Scientist: How does an antibody grip a surface where small hydrophobic side chains are scattered among acids and bases, much of it in loops? Covering the greasy parts risks stripping water from the charges beside them.

Colleague: That is the problem at this site on a lipoyl-binding domain-containing protein from a Bacillota bacterium. Every structure here is a model, and every outcome is a prediction drawn from it, not a measurement.

Scientist: The target sequence is: MKIKPRFVELKVPLLTGDETLMTVGEWLVTVGDPVEIDQDLVELIFDDETFRLPSPLDGVLVAIETETGLMVEPGQVLAILEMY

The starting antibody Fv is: VH: EVKLHQSGAELVNPGASVKISCKAPGYSSTYFIMEWVKQRPGHGLEWIGEIDSSDGETNYNEKFKDKATFTADTSSNTAYMQLSSLTSDDSAVYYCAKNRMTYWGQGTTVTVSS VL: DIELTQSPSSMYASLGERVTITCKASQDIDNYLNWFQQKPGKSPKTLIYHANKLMDGVPSRFSGSGSGQDYSLIISSLEFEDMGIYYCLQNDYMPMTFGGGTKLELK

Structure prediction before any mutation:
């Protein structure tokens, strides 16, 4: 039986236990790019500080769900990754 | 370096059950697909099956469907494999491996007494 | 089930030698092939995933090549610490399956 593709949501992390809004900064990869576990994919801006959010897996960036400049909250989907 | 930590060695009686745990690092994403692998001299390596932490979906190698049961606890980043109705053929080293077998645990030796 | 045939089953090689280990699948597995190393009494260590992608921390002397049914692990210049058993595994079809291994020993 052929192994089905596994799609994983890249989500805004909960940084402090509080619900805090962040802004999506620069995307460091483009849809269709291969990604590796721990590779930085996107910047999140909080209180004038920038955090780089790493990939949870080895695979491919399939879609960007939240573009640069938008405000986001913890748990919000930023992108869709395919594991491989 | 991503390292998975497995529970310790087990010495058990025939007919008993054992539950092996496999914990992923706490600083990683809580999402994982955990694969389970059996290794014995003379039998090579055998894929037992897998569990997807996002929805609890399992896939078992037909050879092990009546032997192994997988569960996962996403709050602790831990996957479990229970082996039931143990016989001497179940004596082996068991590995967990994350995400289509790219990251491996240290192994758990199960010895079924004769 | 997909059968993976590794060649050779064992070999001797000298330090600095180029080593090639092959893995042939019984059908096309579309680069869903990993290589891992296992030393006696130790857990497996993945070297290559998706046929040709090098794991972080693995020396650049290791590389993978191939496609379809035919895959190779290459060590460009053998080092003392490279002794051990090398396995391929495929993750394109369930059940996932393993090659029989290649034992690499120093001459």
């Amino acid at each position: 039986m052929k192994i089905k593709p596994r799609f994983v949501e890249l989500k805004v992390p909960l940084l402090t236990g509080d619900e805090t809004l962040m802004t999506v900064g620069e995307w460091l990869v483009t849809v269709g790019d291969p990604v590796e576990i721990d590779q930085d994919l996107v910047e999140l801006i909080f209180d004038d500080e920038t955090f780089r959010l790493p990939s949870p897996l080895d695979g491919v960036l399939v879609a960007i769900e939240t573009e640069t400049g938008l405000m986001v909250e913890p748990g919000q989907v930023l992108a869709i990754l395919e594991m491989y | 370096e991503v390292k998975l930590h497995q529970s310790g060695a087990e010495l058990v009686n025939p007919g008993a059950s054992v539950k092996i745990s496999c914990k992923a690092p706490g600083y990683s994403s809580t999402y994982f697909i955990m694969e389970w692998v059996k290794q014995r001299p003379g039998h090579g390596l055998e894929w037992i099956g897998e569990i997807d932490s996002s929805d609890g979906e399992t896939n078992y190698n037909e050879k092990f469907k009546d032997k192994a049961t997988f569960t996962a606890d996403t709050s602790s980043n831990t996957a479990y494999m229970q082996l039931s109705s143990l016989t001497s053929d179940d004596s082996a080293v068991y590995y967990c491996a994350k995400n289509r077998m790219t990251y491996w645990g240290q192994g758990t030796t199960v010895t079924v007494s004769s | 089930d997909i059968e993976l045939t590794q060649s050779p089953s064992s070999m001797y090689a000298s330090l600095g030698e180029r080593v090639t280990i092959t893995c042939k699948a019984s059908q096309d597995i579309d680069n869903y092939l990993n290589w891992f190393q296992q030393k006696p009494g130790k857990s497996p260590k993945t070297l290559i995933y998706h046929a040709n992608k090098l794991m972080d921390g693995v020396p650049s002397r290791f590389s993978g090549s191939g496609s379809g049914q035919d895959y190779s692990l290459i060590i460009s210049s053998l080092e003392f610490e490279d002794m051990g058993i090398y396995y391929c595994l495929q993750n394109d079809y369930m059940p996932m399956t393993f090659g029989g291994g290649t034992k690499l020993e120093l001459k």

Numbering runs sequentially along each chain, without an antibody numbering scheme. What does VH Tyr31→Trp do in CDR-H1?

Colleague: The modelled interface is essentially unchanged. Neither the starting design nor the mutant settles into a reliable position on the target, so there are no trustworthy contacts to compare. The starting design remains the current lead.

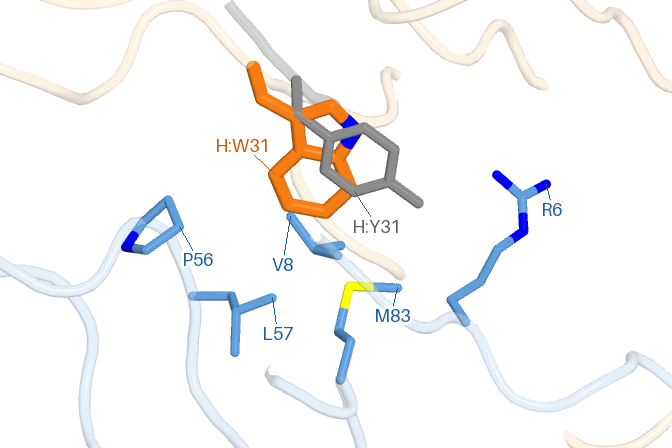
VH Tyr31→Trp with target Arg6, Val8, Pro56, Leu57 and Met83, showing the old side chain in gray, the new one in orange and target residues in blue. These views use one predicted model apiece and draw its polar contacts as dashes; the description keeps to bonds found in a majority of the models.

Scientist: What about VL Tyr93→Phe, in CDR-L3?

Colleague: It leaves the modelled interface about level. The ring loses its hydroxyl, the antibody's placement stays uncertain, and the mutation is not kept.

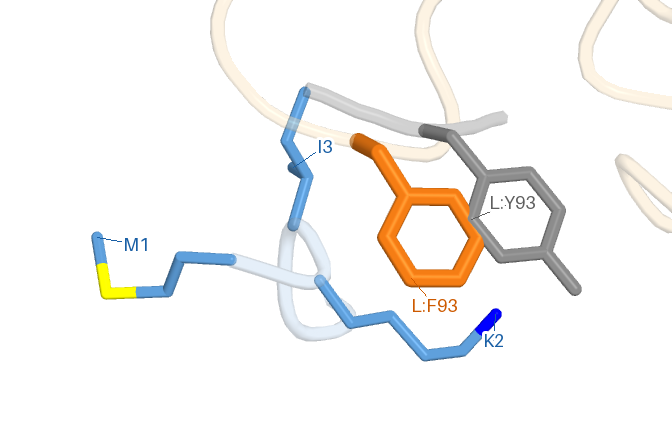
VL Tyr93→Phe with target Met1, Lys2 and Ile3.

Scientist: And its neighbour, VL Asp92→Leu?

Colleague: Again the modelled interface hardly changes. Exchanging an acid for a hydrophobic side chain yields no dependable docking, so Asp stays.

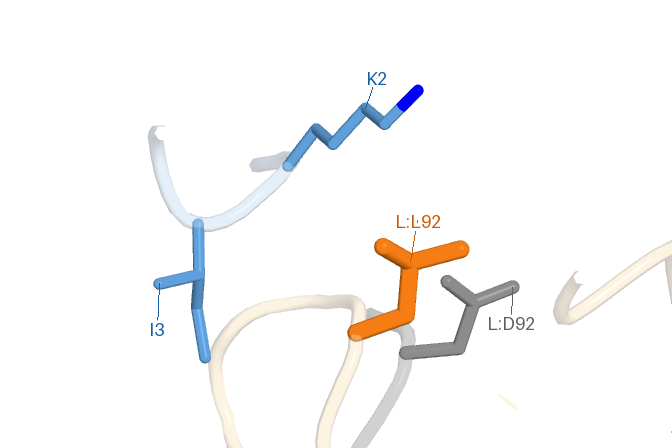
VL Asp92→Leu with target Lys2 and Ile3.

Scientist: How does VL Asp56→Gly fare in CDR-L2?

Colleague: The modelled interface is no better and no worse. The Asp has no reliable contacts to judge, and the Gly makes no consistent contact with the target. The starting design is still the current lead.

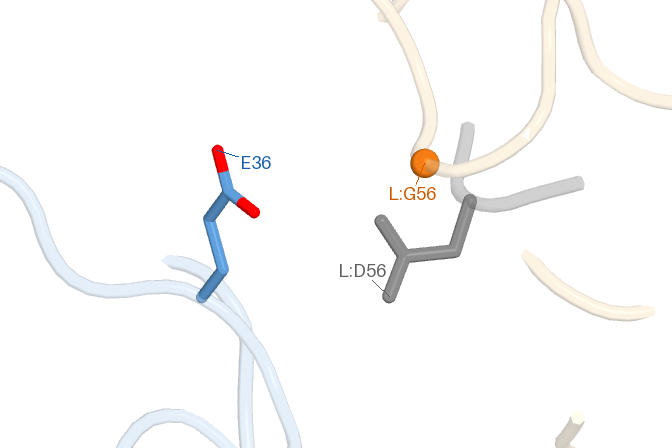
VL Asp56→Gly with target Glu36.

Scientist: What happens with VH Tyr27→Arg/Ser29→Thr/Lys98→Phe?

Colleague: The modelled interface improves greatly, and this mutant becomes the current lead. The antibody now takes a defined position. In CDR-H1, VH Arg27 forms salt bridges with target Asp38 and Asp40, makes backbone-involving hydrogen bonds with Asp38, and lies against Asp38 and Pro54. In CDR-H3, VH Phe98 rests on target Ile37. VH Thr29, in CDR-H1, has no lasting contact.

A cation beside acids and a ring against an aliphatic side chain both make chemical sense, but the mutations arrive together, so none can take the credit alone.

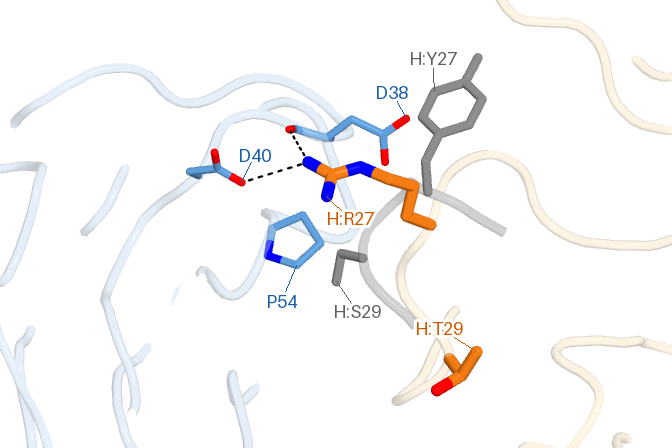
VH Tyr27→Arg/Ser29→Thr with target Asp38, Asp40 and Pro54, the old binder superimposed on the new pose.

Scientist: In that background, what does VH Tyr31→Trp do?

Colleague: This time the modelled interface deteriorates, and Tyr stays. The Tyr sits against target Val8, while Trp reaches Glu9 and Pro56 as well. Elsewhere, however, VH Ser28 loses target Pro56, VH Ile33 loses target Arg6, and VH Arg100 loses target Tyr84. The larger ring may gain its contacts by nudging other parts of the antibody away.

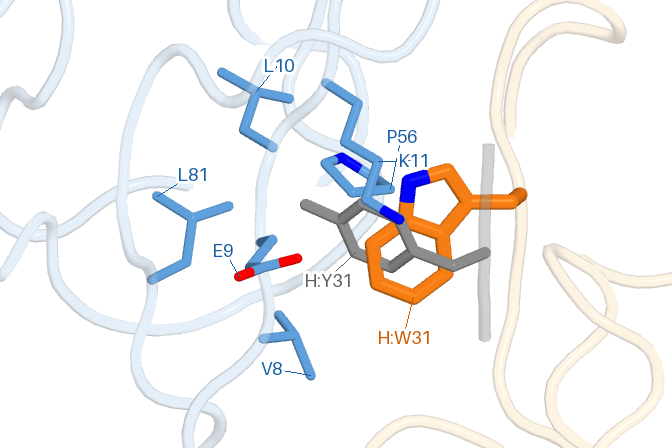
VH Tyr31→Trp with target Val8, Glu9, Leu10, Lys11, Pro56 and Leu81.

Scientist: And VH Tyr31→Leu/VH Tyr103→Leu/VL Asp92→Gly?

Colleague: The modelled interface deteriorates sharply, and the mutant is dropped. In the current lead, VH Tyr31 touches target Val8, and VH Tyr103 in CDR-H3 lies against target Ile37 and Asp58, hydrogen bonding to the latter. VL Asp92 forms a salt bridge with target Lys2 and a main-chain hydrogen bond with target Ile3.

The mutant can no longer be placed reliably. Leu lacks Tyr's ring and hydroxyl, and Gly lacks Asp's charge, so any of these losses could contribute.

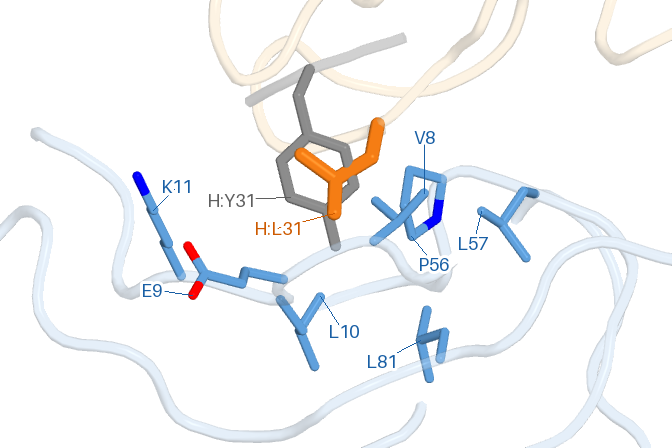
VH Tyr31→Leu with target residues including Val8, Glu9, Pro56 and Leu57, the mutant superimposed on the earlier design's pose.

Scientist: What does VL Tyr93→Arg give?

Colleague: Much the same modelled interface, so Tyr is retained. Arg lies along target Met1 and Lys2 just as Tyr does, and VL Asp92 gains some packing against that Lys2. Perhaps the long aliphatic stem of Arg can stand in for the ring.

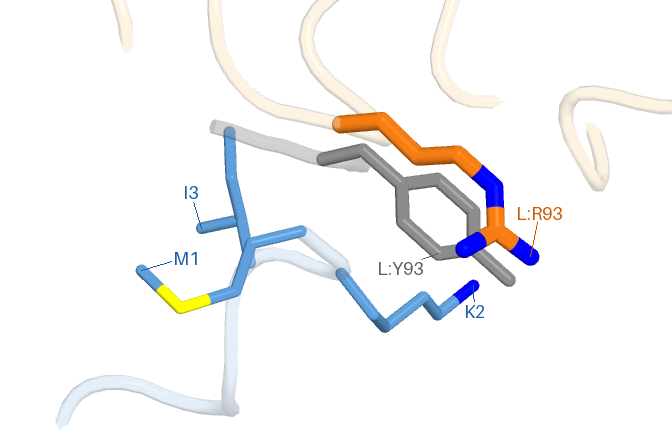
VL Tyr93→Arg with target Met1, Lys2 and Ile3.

Scientist: What about VH Asn99→Lys, in CDR-H3?

Colleague: With this mutation the modelled interface improves, and it joins the current lead. Asn touches target Asp58 and hydrogen bonds to its backbone. Lys gives up that bond but lies against both Asp58 and target Tyr84.

The antibody also shifts. VH Thr30 now meets target Ile37 and Pro56, and VH Tyr31 gains a main-chain hydrogen bond with Pro56. Meanwhile VH Arg27 loses its salt bridge to target Asp40 and its contact with Pro54, and VH Ser28 leaves target Pro56. The benefit may come from the longer reach of Lys, the reseated CDR-H1, or both. Despite its charge, the Lys makes no salt bridge here.

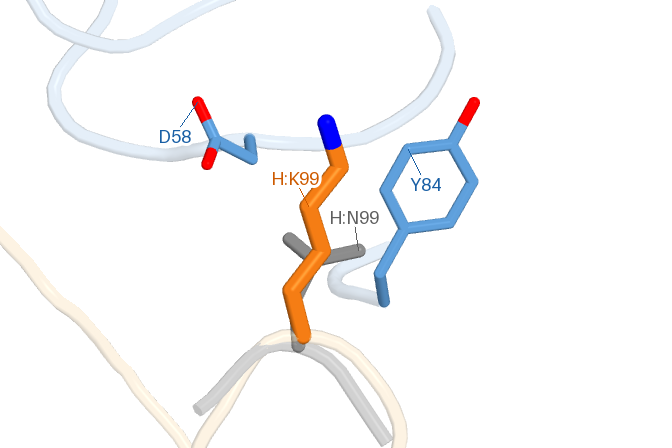
VH Asn99→Lys with target Asp58 and Tyr84, the old binder superimposed on the new pose.

Scientist: How does VH Tyr31→Ile/VH Asn59→Asp/VL Asp92→Met compare?

Colleague: It brings a large deterioration in the modelled interface and is not kept. VH Ile31 preserves the contacts with target Val8 and Pro56, including the main-chain bond, and adds Met83, though VH Thr30 loses target Pro56. VH residue 59, in CDR-H2, only grazes target Met1 and Arg6 as either Asn or Asp. VL Met92 keeps the main-chain bond to target Ile3 and touches Lys2, but cannot pair with its charge. That lost salt bridge is a plausible cause, although this mutant does not isolate it.

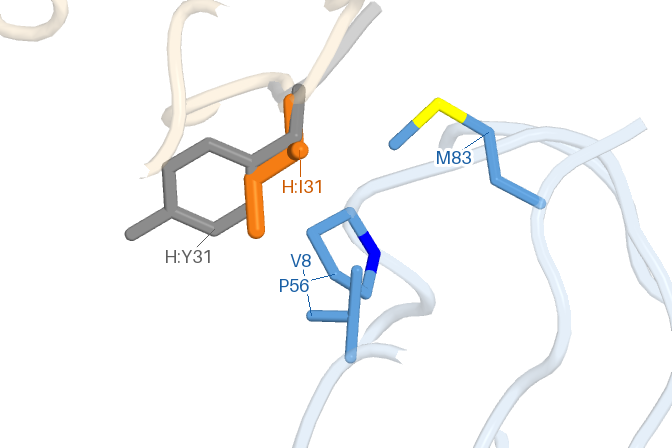
VH Tyr31→Ile with target Val8, Pro56 and Met83.

Scientist: And VH Tyr31→Arg/Ser54→Tyr/Arg100→Leu?

Colleague: The modelled interface deteriorates severely, and the current lead stands. Beforehand, VH Tyr31 covers target Val8 and Pro56, VH Ser54 in CDR-H2 just brushes target Val8 and Met83, and VH Arg100 in CDR-H3 pairs with target Glu82 while leaning on Tyr84. Afterwards there is no credible docking. The mutant puts charge on a hydrophobic patch, adds bulk beside it and removes a salt bridge, and any of these might be responsible.

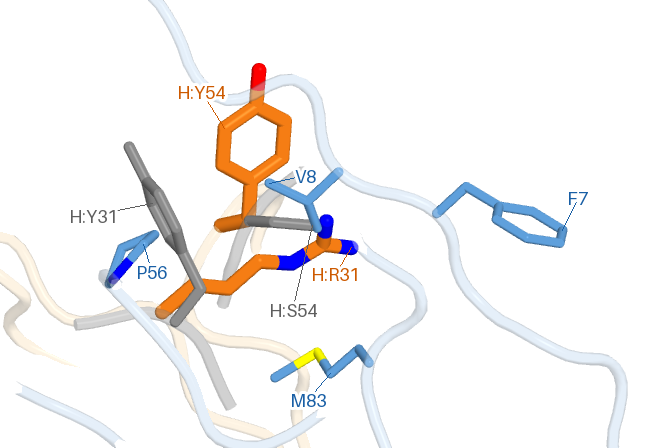
VH Tyr31→Arg/Ser54→Tyr with target Phe7, Val8, Pro56 and Met83.

Scientist: What does VH Tyr31→Arg do alone?

Colleague: Even alone, it makes the modelled interface deteriorate greatly, so Tyr stays. The defined placement, with Tyr against target Val8 and Pro56, disappears. Those side chains offer a guanidinium group nothing in return for its lost water, which probably adds to the cost of removing the ring. This mutation is sufficient for a collapse, though that does not show its previous companions are harmless.

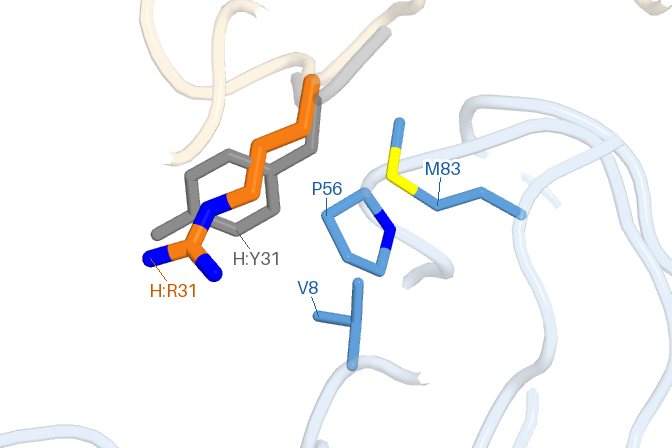
VH Tyr31→Arg with target Val8, Pro56 and Met83.

Scientist: What comes of VH Tyr31→Phe/Arg27→Glu/Phe98→Gly?

Colleague: A steep deterioration of the modelled interface, and nothing is carried forward. In the current lead, VH Arg27 pairs with target Asp38, VH Tyr31 meets target Val8 and Pro56, and VH Phe98 covers target Ile37. None of their replacements holds a stable contact. Glu would be expected to repel the target's Asp38, and Gly has no side chain to offer Ile37. With those changes alongside, the cost of removing the Tyr hydroxyl cannot be judged.

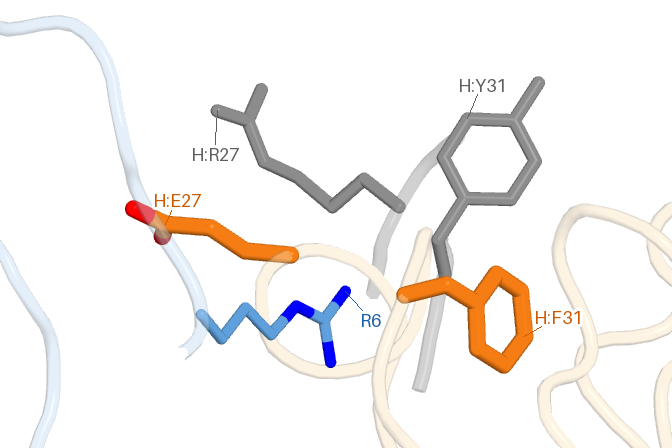
VH Tyr31→Phe/Arg27→Glu with target Arg6, the old binder superimposed on the new pose.

Scientist: What about VL Met94→Phe, in CDR-L3?

Colleague: The modelled interface improves, making this mutant the current lead. Met forms a main-chain hydrogen bond with target Met1 and rests against Ile3. Phe keeps both interactions and also packs against the target's Met1. A broad, rigid ring probably covers this hydrophobic pair better than a flexible chain does.

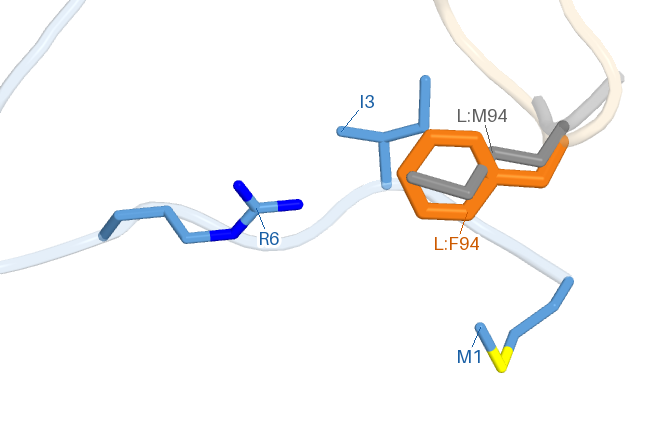
VL Met94→Phe with target Met1, Ile3 and Arg6.

Scientist: And VH Phe32→Tyr, in CDR-H1?

Colleague: The modelled interface holds steady, and Phe remains. Either ring only skims target Met83, so the added hydroxyl seems to have little to engage.

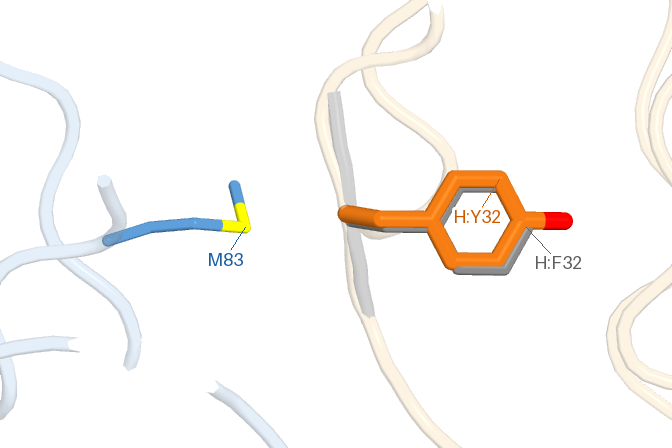
VH Phe32→Tyr with target Met83.

Scientist: How does VH Arg100→Phe fare?

Colleague: The modelled interface deteriorates heavily, so Arg stays. Phe still lies against target Tyr84, but the salt bridge to target Glu82 is gone. VH Lys99 gains a salt bridge with target Asp58, which evidently does not compensate. This single mutation suggests that the charge pair with Glu82 matters in a way aromatic packing cannot replace.

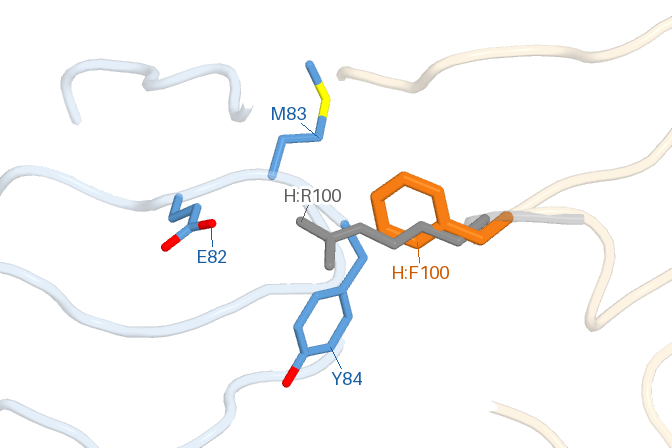
VH Arg100→Phe with target Glu82, Met83 and Tyr84.

Scientist: Which design comes out best overall?

Colleague: The one carrying VH Tyr27→Arg/Ser29→Thr/Lys98→Phe/Asn99→Lys and VL Met94→Phe. Its modelled interface improves greatly over the start, although the prediction is only moderately confident.

Its sequence is: VH: EVKLHQSGAELVNPGASVKISCKAPGRSTTYFIMEWVKQRPGHGLEWIGEIDSSDGETNYNEKFKDKATFTADTSSNTAYMQLSSLTSDDSAVYYCAFKRMTYWGQGTTVTVSS VL: DIELTQSPSSMYASLGERVTITCKASQDIDNYLNWFQQKPGKSPKTLIYHANKLMDGVPSRFSGSGSGQDYSLIISSLEFEDMGIYYCLQNDYFPMTFGGGTKLELK

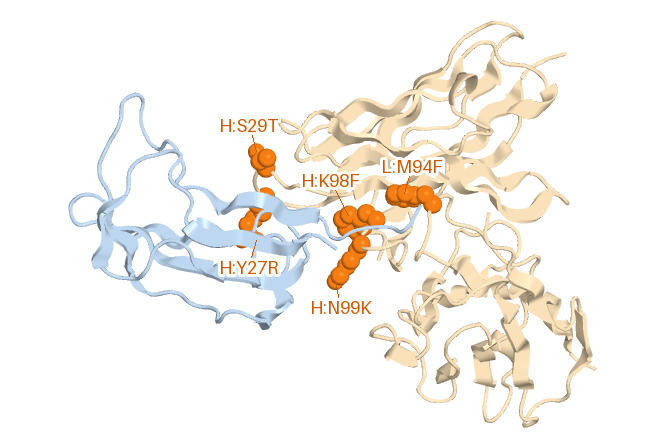
The whole final complex, with the target in pale blue, the binder in pale orange and side chains that differ from the start as orange spheres.

Scientist: So what does this target want from a binder?

Colleague: The predictions favor matched charges interleaved with fitted hydrophobic contacts. VH Arg100 pairs with target Glu82, the charge pair best supported by a single mutation. VH Arg27 meets target Asp38, and VL Asp92 meets target Lys2. VH Glu50 and Asp52 pair with target Arg6, though no mutant tests them.

For packing, they favor Tyr at VH 31 over target Val8 and Pro56, the long Lys at VH 99 along target Asp58 and Tyr84, and Phe at VL 94 on target Met1 and Ile3. VH Phe98 and Thr30 cover target Ile37, VH Ile33 meets target Arg6 and Met83, and VL Met96 touches target Ile3. Main-chain hydrogen bonds tie CDR-L3 to the target's N-terminus and CDR-H1 to its Pro56.

There is some freedom at VL 93, which accepts Arg, and at VH 32, which accepts Tyr. The predictions disfavor Trp or Arg at VH 31, Phe at VH 100, and combinations that strip away the charge pairs, even when a new side chain touches more of the target.